# Sequence edits in a minibinder designed against RimI

The target was ribosomal protein S18 acetylase RimI.

Target sequence: MIRIVGPDDWAEWRDLRLAALRDAPSAFTATLADWHDAPERRWRDRLANSFNVVADLDGRAVGMATGFPRDGEVELGTLWVAPHARGRGVGEALVRAVLSWAQDRRVTLRVADHNTAAEALYRRLGFTGYGRLEYQTESRPPI

Starting binder sequence: MTKRERLKILLDLMEINQEIFALAMQMAPDEDKEEIFEENSRPMNELVREYNRVERELKKEDKKES

Folding the sequences together gives this model.
């Protein structure tokens, strides 16, 4: 189940984000050192400035994603699924929630060169390109 | 108003609230920023709570409509 989270959900978000930074530090621009000791206000501000979702599986939060608004576009980021919840469609559900929020806006993301599982997911969902991927709208003709 | 229409409006209001917050923080002196943060966070939390509530009810109705 996907739900939107806001500033009052900061402690749950913090726990997920710190777990993600420990699990896959090379997948994120942010680092554990940047956030490990961040005060509550910084976490609340982070959640107020973007569109944030959490995935629940078996009554527990197991994943997160963010849509960052950027000059009329959306950058998808902060995508992570806990190892024990992978391969169950959680990542797809998180991405689709961000796409639904973005509506007609251009959605882009960056994926690390060696992150083949994430790249495969994005391409299955309709993202194209290299390095920086872009979601293709249904009204755009192919080539 | 349908629940689907209400969900769309709630998403639009969240986006508007984020834009107002970003502008206010950019323009405000440092001594006002904590108040501006609280004034943005309260409505954002309310919008999130209402969105999640309406979405849950809509999903229950969709499962029962057959």
């Amino acid at each position: 189940m996907i739900r939107i989270v806001g500033p009052d959900d900061w402690a749950e978000w913090r726990d997920l984000r710190l777990a993600a930074l420990r699990d896959a530090p090379s997948a994120f621009t942010a680092t554990l050192a940047d956030w490990h000791d961040a005060p509550e206000r910084r976490w609340r501000d982070r959640l107020a400035n973007s569109f944030n979702v959490v995935a629940d599986l078996d009554g527990r939060a197991v994943g997160m994603a963010t849509g960052f608004p950027r000059d009329g576009e959306v950058e998808l980021g902060t995508l992570w699924v806990a190892p024990h919840a992978r391969g169950r469609g959680v990542g797809e559900a998180l991405v689709r929630a961000v796409l639904s929020w973005a509506q007609d806006r251009r959605v882009t993301l960056r994926v690390a060169d060696h992150n083949t599982a994430a790249e495969a997911l994005y391409r299955r969902l309709g993202f194209t390109g290299y390095g920086r991927l872009e979601y293709q709208t249904e009204s755009r003709p192919p080539i | 108003m349908t629940k689907r229409e209400r969900l769309k409006i709630l998403l639009d209001l969240m986006e508007i609230n984020q834009e107002i917050f970003a502008l206010a923080m950019q323009m405000a002196p440092d001594e006002d920023k904590e108040e501006i943060f609280e004034e943005n966070s309260r409505p954002m939390n309310e919008l999130v709570r209402e969105y999640n509530r309406v979405e849950r009810e809509l999903k229950k109705e969709d499962k029962k409509e057959s």

All structures, and the effects of every edit, were inferred from computational predictions rather than measured.

1. N40L, in the binder's second helix, strengthened predicted binding to the target. The starting design could not be placed confidently on RimI, whereas this variant could. L40 itself made no consistent target contact, so the benefit may have been indirect, perhaps because leucine favors a helix more than asparagine does. The variant became the incumbent, the best design so far and the basis for further edits.

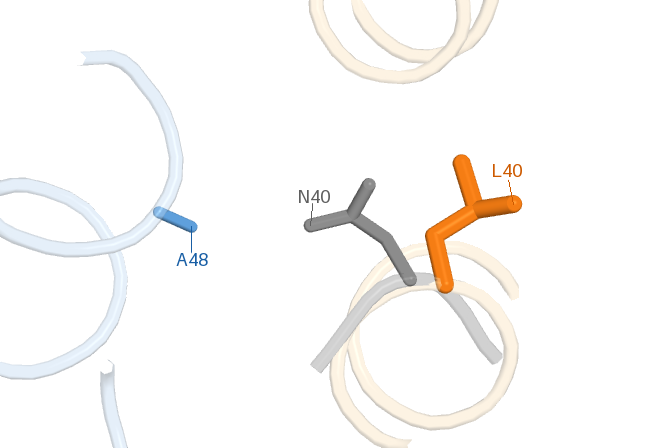
N40L near target A48, with the old side chain gray, the new one orange and the target blue. Throughout, dashed lines are the polar contacts of just the one model drawn; the text goes by what most predictions agree on, which may be fewer bonds.

2. Engineered into the incumbent, Q18L/E34D/F37Y greatly loosened predicted binding. In the first helix, binder Q18 had lain against the target's N49 and S50 loop, hydrogen-bonding to the S50 backbone. In the second, E34 had met target R41, and F37 had covered target R41, R44 and D45. The variant had no reliable placement, and no single edit could be blamed.

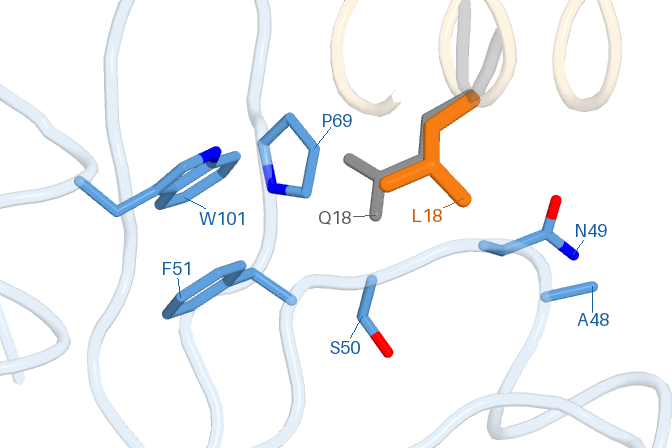
Q18L laid onto the earlier pose, beside target N49, S50, F51, P69 and W101.

3. When M14I was assessed, the binder was predicted to perform like the incumbent. Binder M14 had rested on target strand residue I4, which the shorter isoleucine only grazed. Binder Q18 lost its packing against target N49 and S50, but new contacts, including a salt bridge from binder E38 to target R44, may have compensated. The edit was not kept.

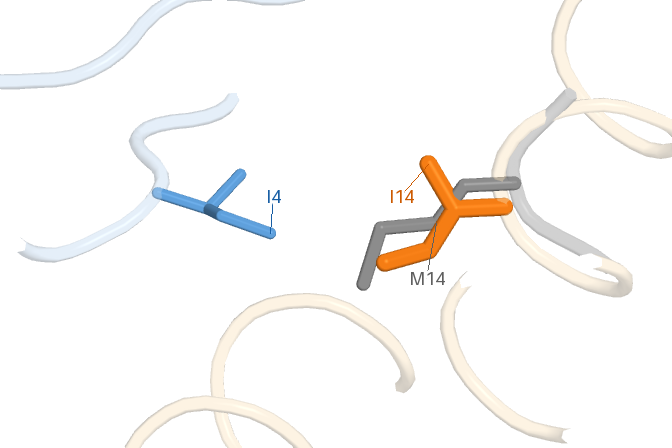
M14I beside target I4.

4. The D12R/E15M/F21Y variant was predicted to associate with the target far more readily than the incumbent. Binder M15 traded glutamate's salt bridge with target R105 for packing against P69, W101 and R105, while binder E19 took up a bridge to that arginine. Y21 kept phenylalanine's contacts with target A48 and N49 and added a hydrogen bond to target D45. R12, replacing an unengaged aspartate, brought a like charge near target R105. The nonpolar methionine and the tyrosine hydroxyl plausibly helped, though neither was tested alone. All three first-helix edits were carried forward.

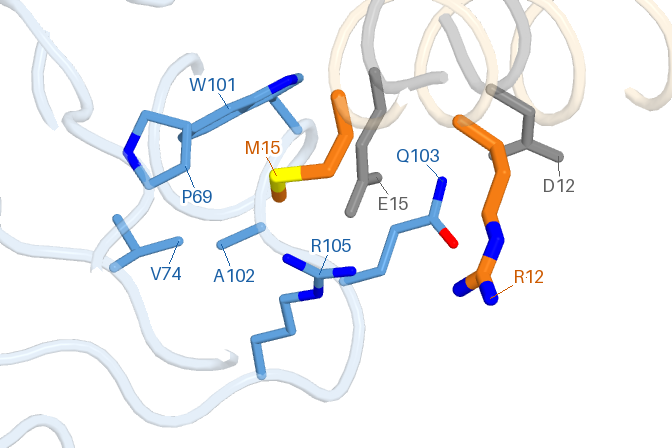
E15M and D12R with target P69, W101, Q103 and R105.

5. Binding was evaluated for K8A/Q18L/E19P, which hurt it in the prediction. A8 lost the backbone hydrogen bond that K8 had made to target Q103. L18 still lay against target N49 and S50, but without the hydrogen bond or the F51 contact. P19 gave up the salt bridge to target R105, and proline may also have strained the first helix. The incumbent stood.

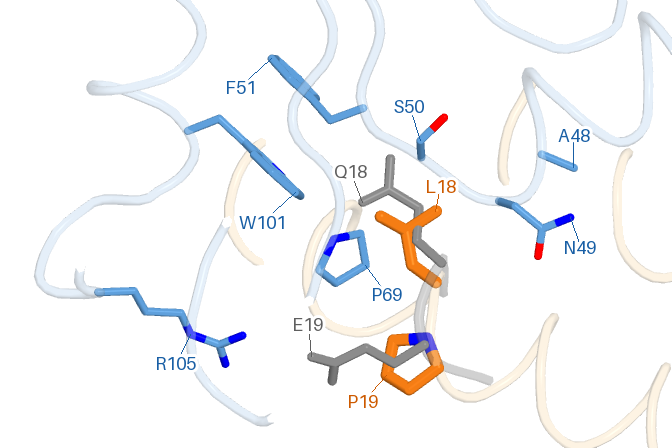
Q18L and E19P with target N49, S50, F51, W101 and R105.

6. According to the prediction, the E19P/V48Q/Y51V variant bound far worse than the incumbent. No dependable complex emerged. Binder E19 had paired with target R105, while second-helix V48 had nestled against target I4 and V5, and Y51 against I4. A mid-helix proline, or polar and smaller side chains facing that nonpolar patch, could each have contributed.

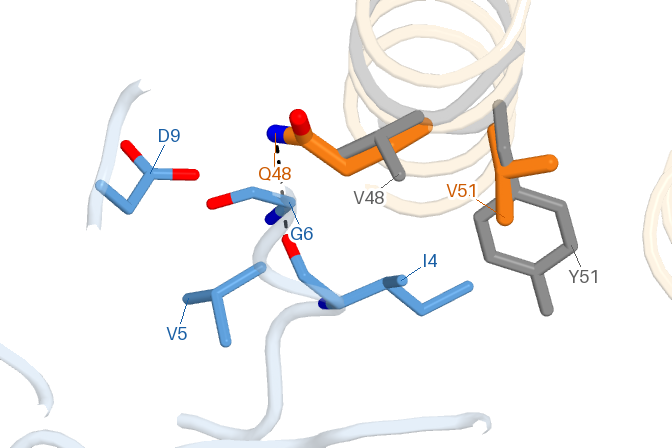
V48Q and Y51V with target I4, V5, G6 and D9.

7. K8L/M25L/Y51V weakened modelled binding. Locally, little changed: L8 kept the backbone hydrogen bond to target Q103, L25 skimmed target D45 as methionine had, and V51 still reached target I4. Elsewhere, binder L11 parted from target F51, binder M14 from target I4, and binder E19 from target R105. These losses may explain the decline, but could not be traced to one edit.

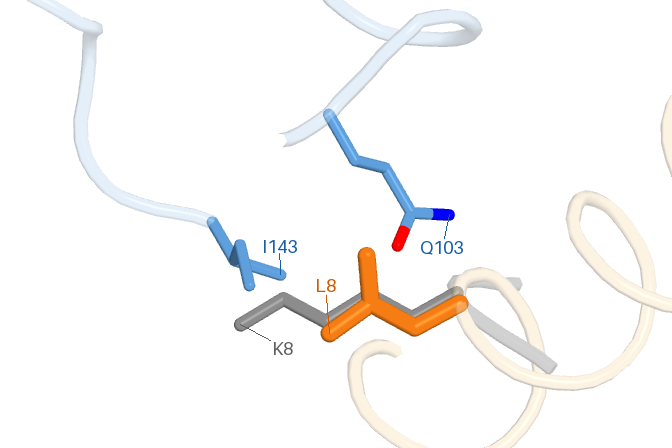
K8L with target Q103 and I143.

8. Introduced into the incumbent, Q18H/S41A/N45S loosened predicted binding. H18 reached target P69 but lost F51, W101 and the hydrogen bond to S50. In the second helix, A41 and S45 only brushed the target loop around P7, where binder N45 had hydrogen-bonded to both the backbone and side chain of target D8. Serine was probably too short to replace it. None of the edits was kept.

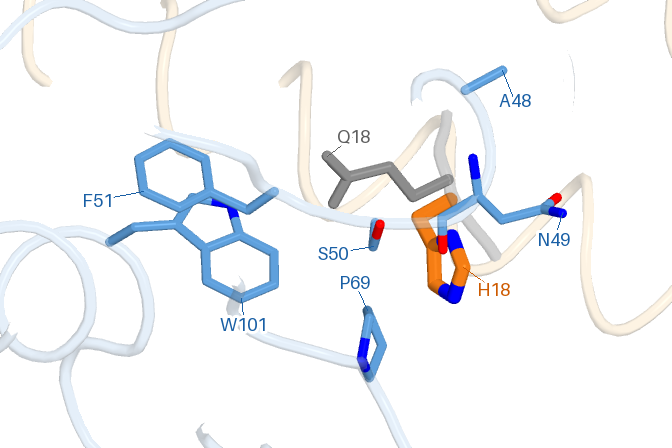
Q18H with target N49, S50, F51, P69 and W101.

9. With L11M, the binder was predicted to underperform the incumbent. M11 retained leucine's contacts with target F51 and W101 and added I4. However, binder M14 lost target F51, binder M15 lost target P69, and binder K8 lost its hydrogen bond to target Q103. The longer side chain may have unsettled its neighbors along the first helix, and leucine was retained.

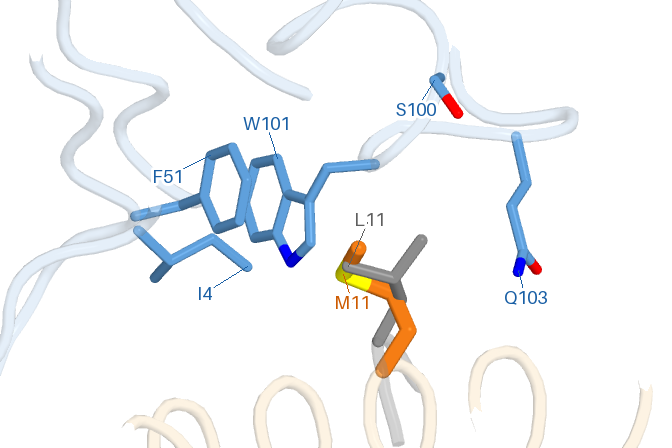
L11M with target I4, F51, W101 and Q103.

10. The R12M/V48I/E55R variant was expected to associate less readily than the incumbent. M12 removed the like charge near target R105 but found no lasting partner, I48 met target I4 and V5 as valine had, and R55 stayed at the fringe of target I2. These local changes explained little. The cost more likely lay in binder L11 and M14 losing target F51, and binder M15 losing target P69.

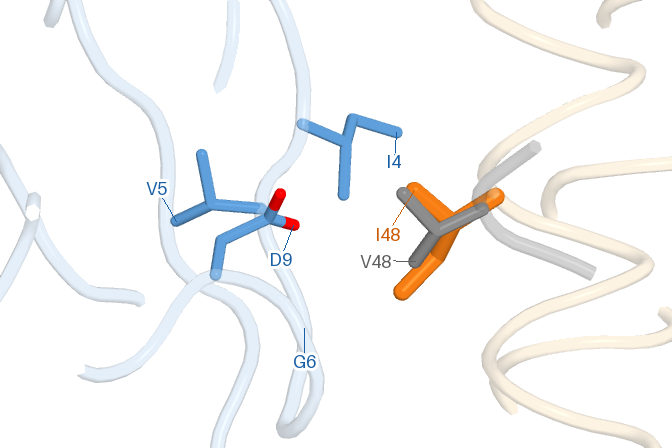
V48I with target I4, V5, G6 and D9.

11. Q18I, evaluated alone, greatly helped predicted binding. Isoleucine gave up the hydrogen bond to the target S50 backbone and settled against N49, S50, F51 and P69. Binder L11 gained a backbone hydrogen bond to target W101, and binder R12 a hydrogen bond to target Q103. A compact, branched side chain apparently suited this partly nonpolar site. Unlike leucine and histidine, isoleucine was seen to keep target F51, although those two were tried only alongside other edits. This variant became the incumbent.

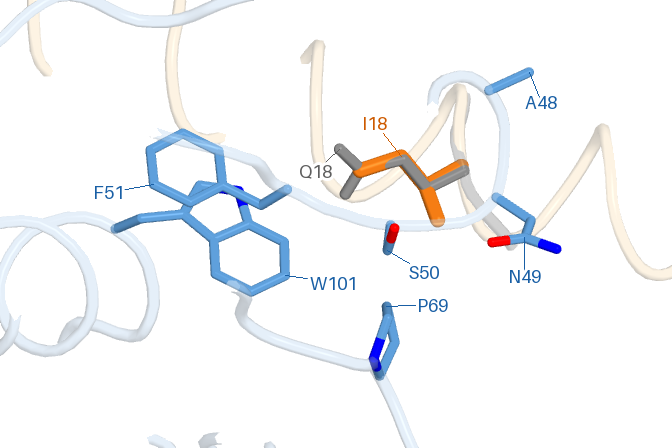
Q18I with target N49, S50, F51, P69 and W101.

12. According to the prediction, the E34D/P43A/N45D variant bound better than the incumbent. Binder D45 stayed against target P7 and D8, kept the hydrogen bond to the D8 backbone and gained a salt bridge with target R44, which may have outweighed the like charge of D8. D34 preserved the salt bridge to target R41 and added packing there. A43 made no stable contact, but removing proline may have steadied the second helix. Although binder Y21 and F37 lost some packing against the target helix, all three edits were carried forward, their separate effects unresolved.

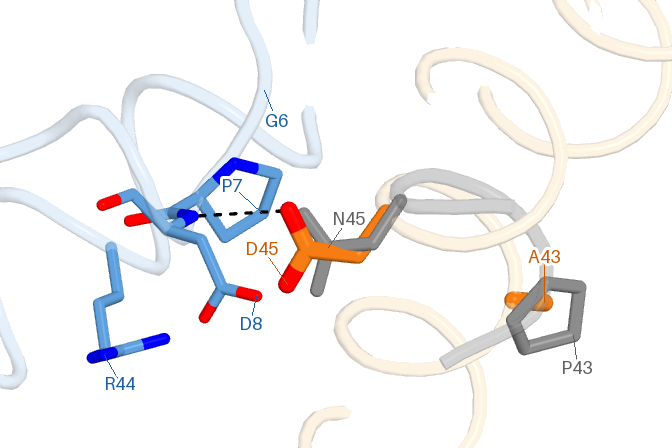
N45D and P43A with target G6, P7, D8 and R44.

13. A22I left predicted binding essentially unchanged. Binder A22 had lacked a regular partner, and the larger isoleucine only just reached target N49 and P69, suggesting a peripheral position. Binder Y21 regained packing against target D45, and binder F37 against target R41 and R44, without evident benefit. Alanine was retained.

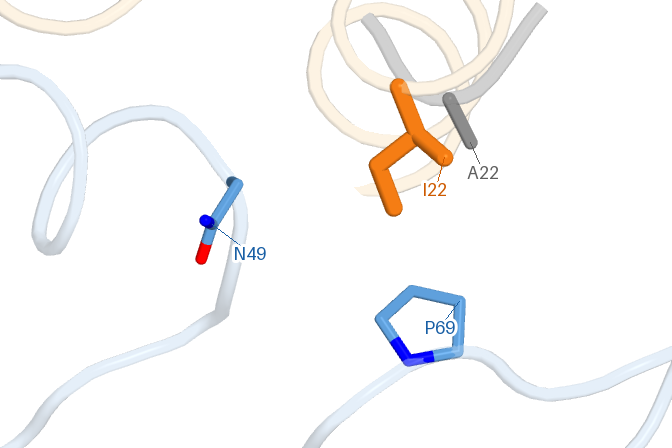
A22I with target N49 and P69.

14. Engineered into this incumbent, M14I sharply loosened predicted binding. Methionine had spanned target I4 and F51, whereas isoleucine held neither. The binder shifted, its L11 leaving target F51 and W101 while its E19, L23 and M25 found new contacts. The same edit had been neutral in variant 3, when M14 touched only target I4, so methionine's reach may have mattered more once it also engaged F51. The edit was discarded.

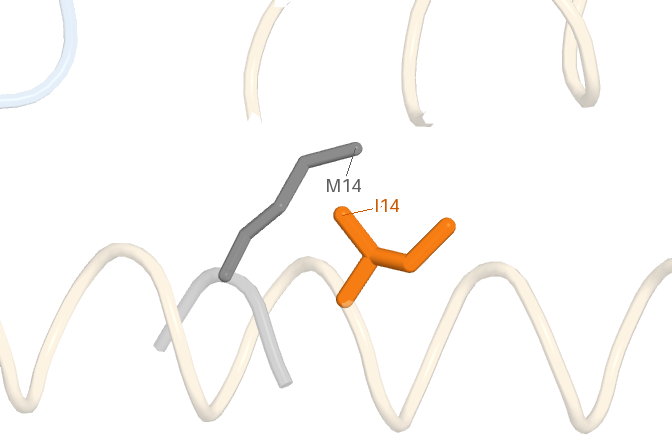
M14I with the old binder laid onto the new pose, and no target residue close enough to be drawn.

15. When M27E/M44L/K59D was assessed, the binder was predicted to fall far short of the incumbent. Its position on the target became uncertain. Of the replaced residues, only M44 had consistently touched the target, at P7. Branched leucine may have fitted that loop poorly, but indirect effects of the two new acidic residues could not be excluded.

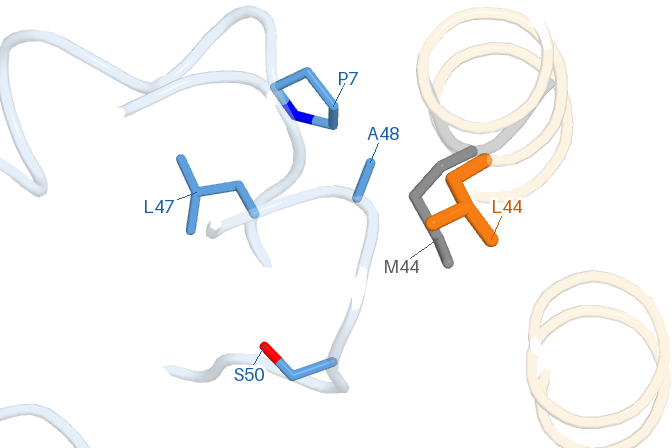
M44L laid onto the earlier pose, beside target P7, L47, A48 and S50.

16. The S41T variant was computed to associate about as readily as the incumbent. Binder S41 had lightly touched target P7, R44 and A48, whereas threonine, with its extra methyl group, sat more firmly against P7 alone. The exchange seemed to add little, and serine was retained.

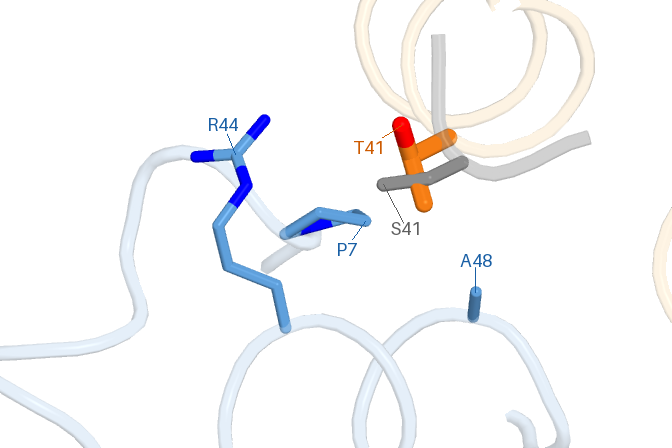
S41T with target P7, R44 and A48.

The best design overall was variant 12, which carried D12R/E15M/Q18I/F21Y/E34D/N40L/P43A/N45D. It had a confidently modelled interface and was predicted to bind far better than the starting design.

Final binder sequence: MTKRERLKILLRLMMINIEIYALAMQMAPDEDKDEIFEELSRAMDELVREYNRVERELKKEDKKES

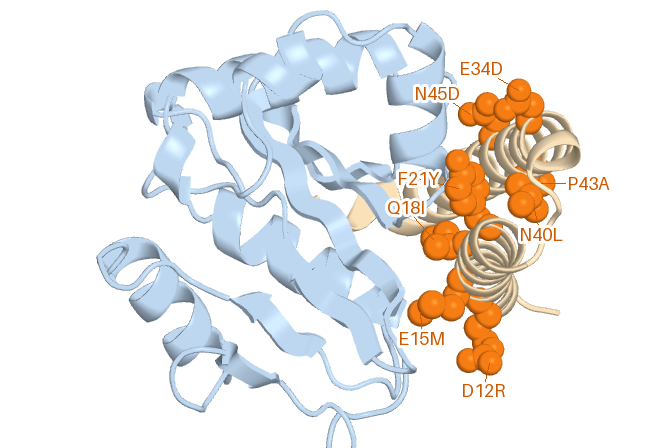
The final complex, with the target pale blue, the binder pale orange and side chains that differ from the start as orange spheres.

The predictions favored a nonpolar face on the binder's first helix, with L11, M14, M15 and I18 covering target I4, F51, P69 and W101. Single edits supported isoleucine over glutamine at 18, leucine over methionine at 11 and, in the final interface, methionine over isoleucine at 14. Beside this face, acidic E19 paired with target R105, and aromatic Y21 lay over target A48 and N49.

On the second helix, the favored design set M44 against target P7, V48 and Y51 against target I4, and N52 within hydrogen-bonding reach of the I4 backbone. Binder D34, D45 and R49 supplied charges complementary to target R41, R44 and D8, respectively. Helix-favoring residues without steady target contacts also appeared useful, L40 by itself and A43 within a group.

Beyond L11M and M14I, the predictions argued against proline at binder position 19, a polar residue at 48, small residues at 45 and 51, and leucine at 44, though each of these cautions rested on variants with several edits.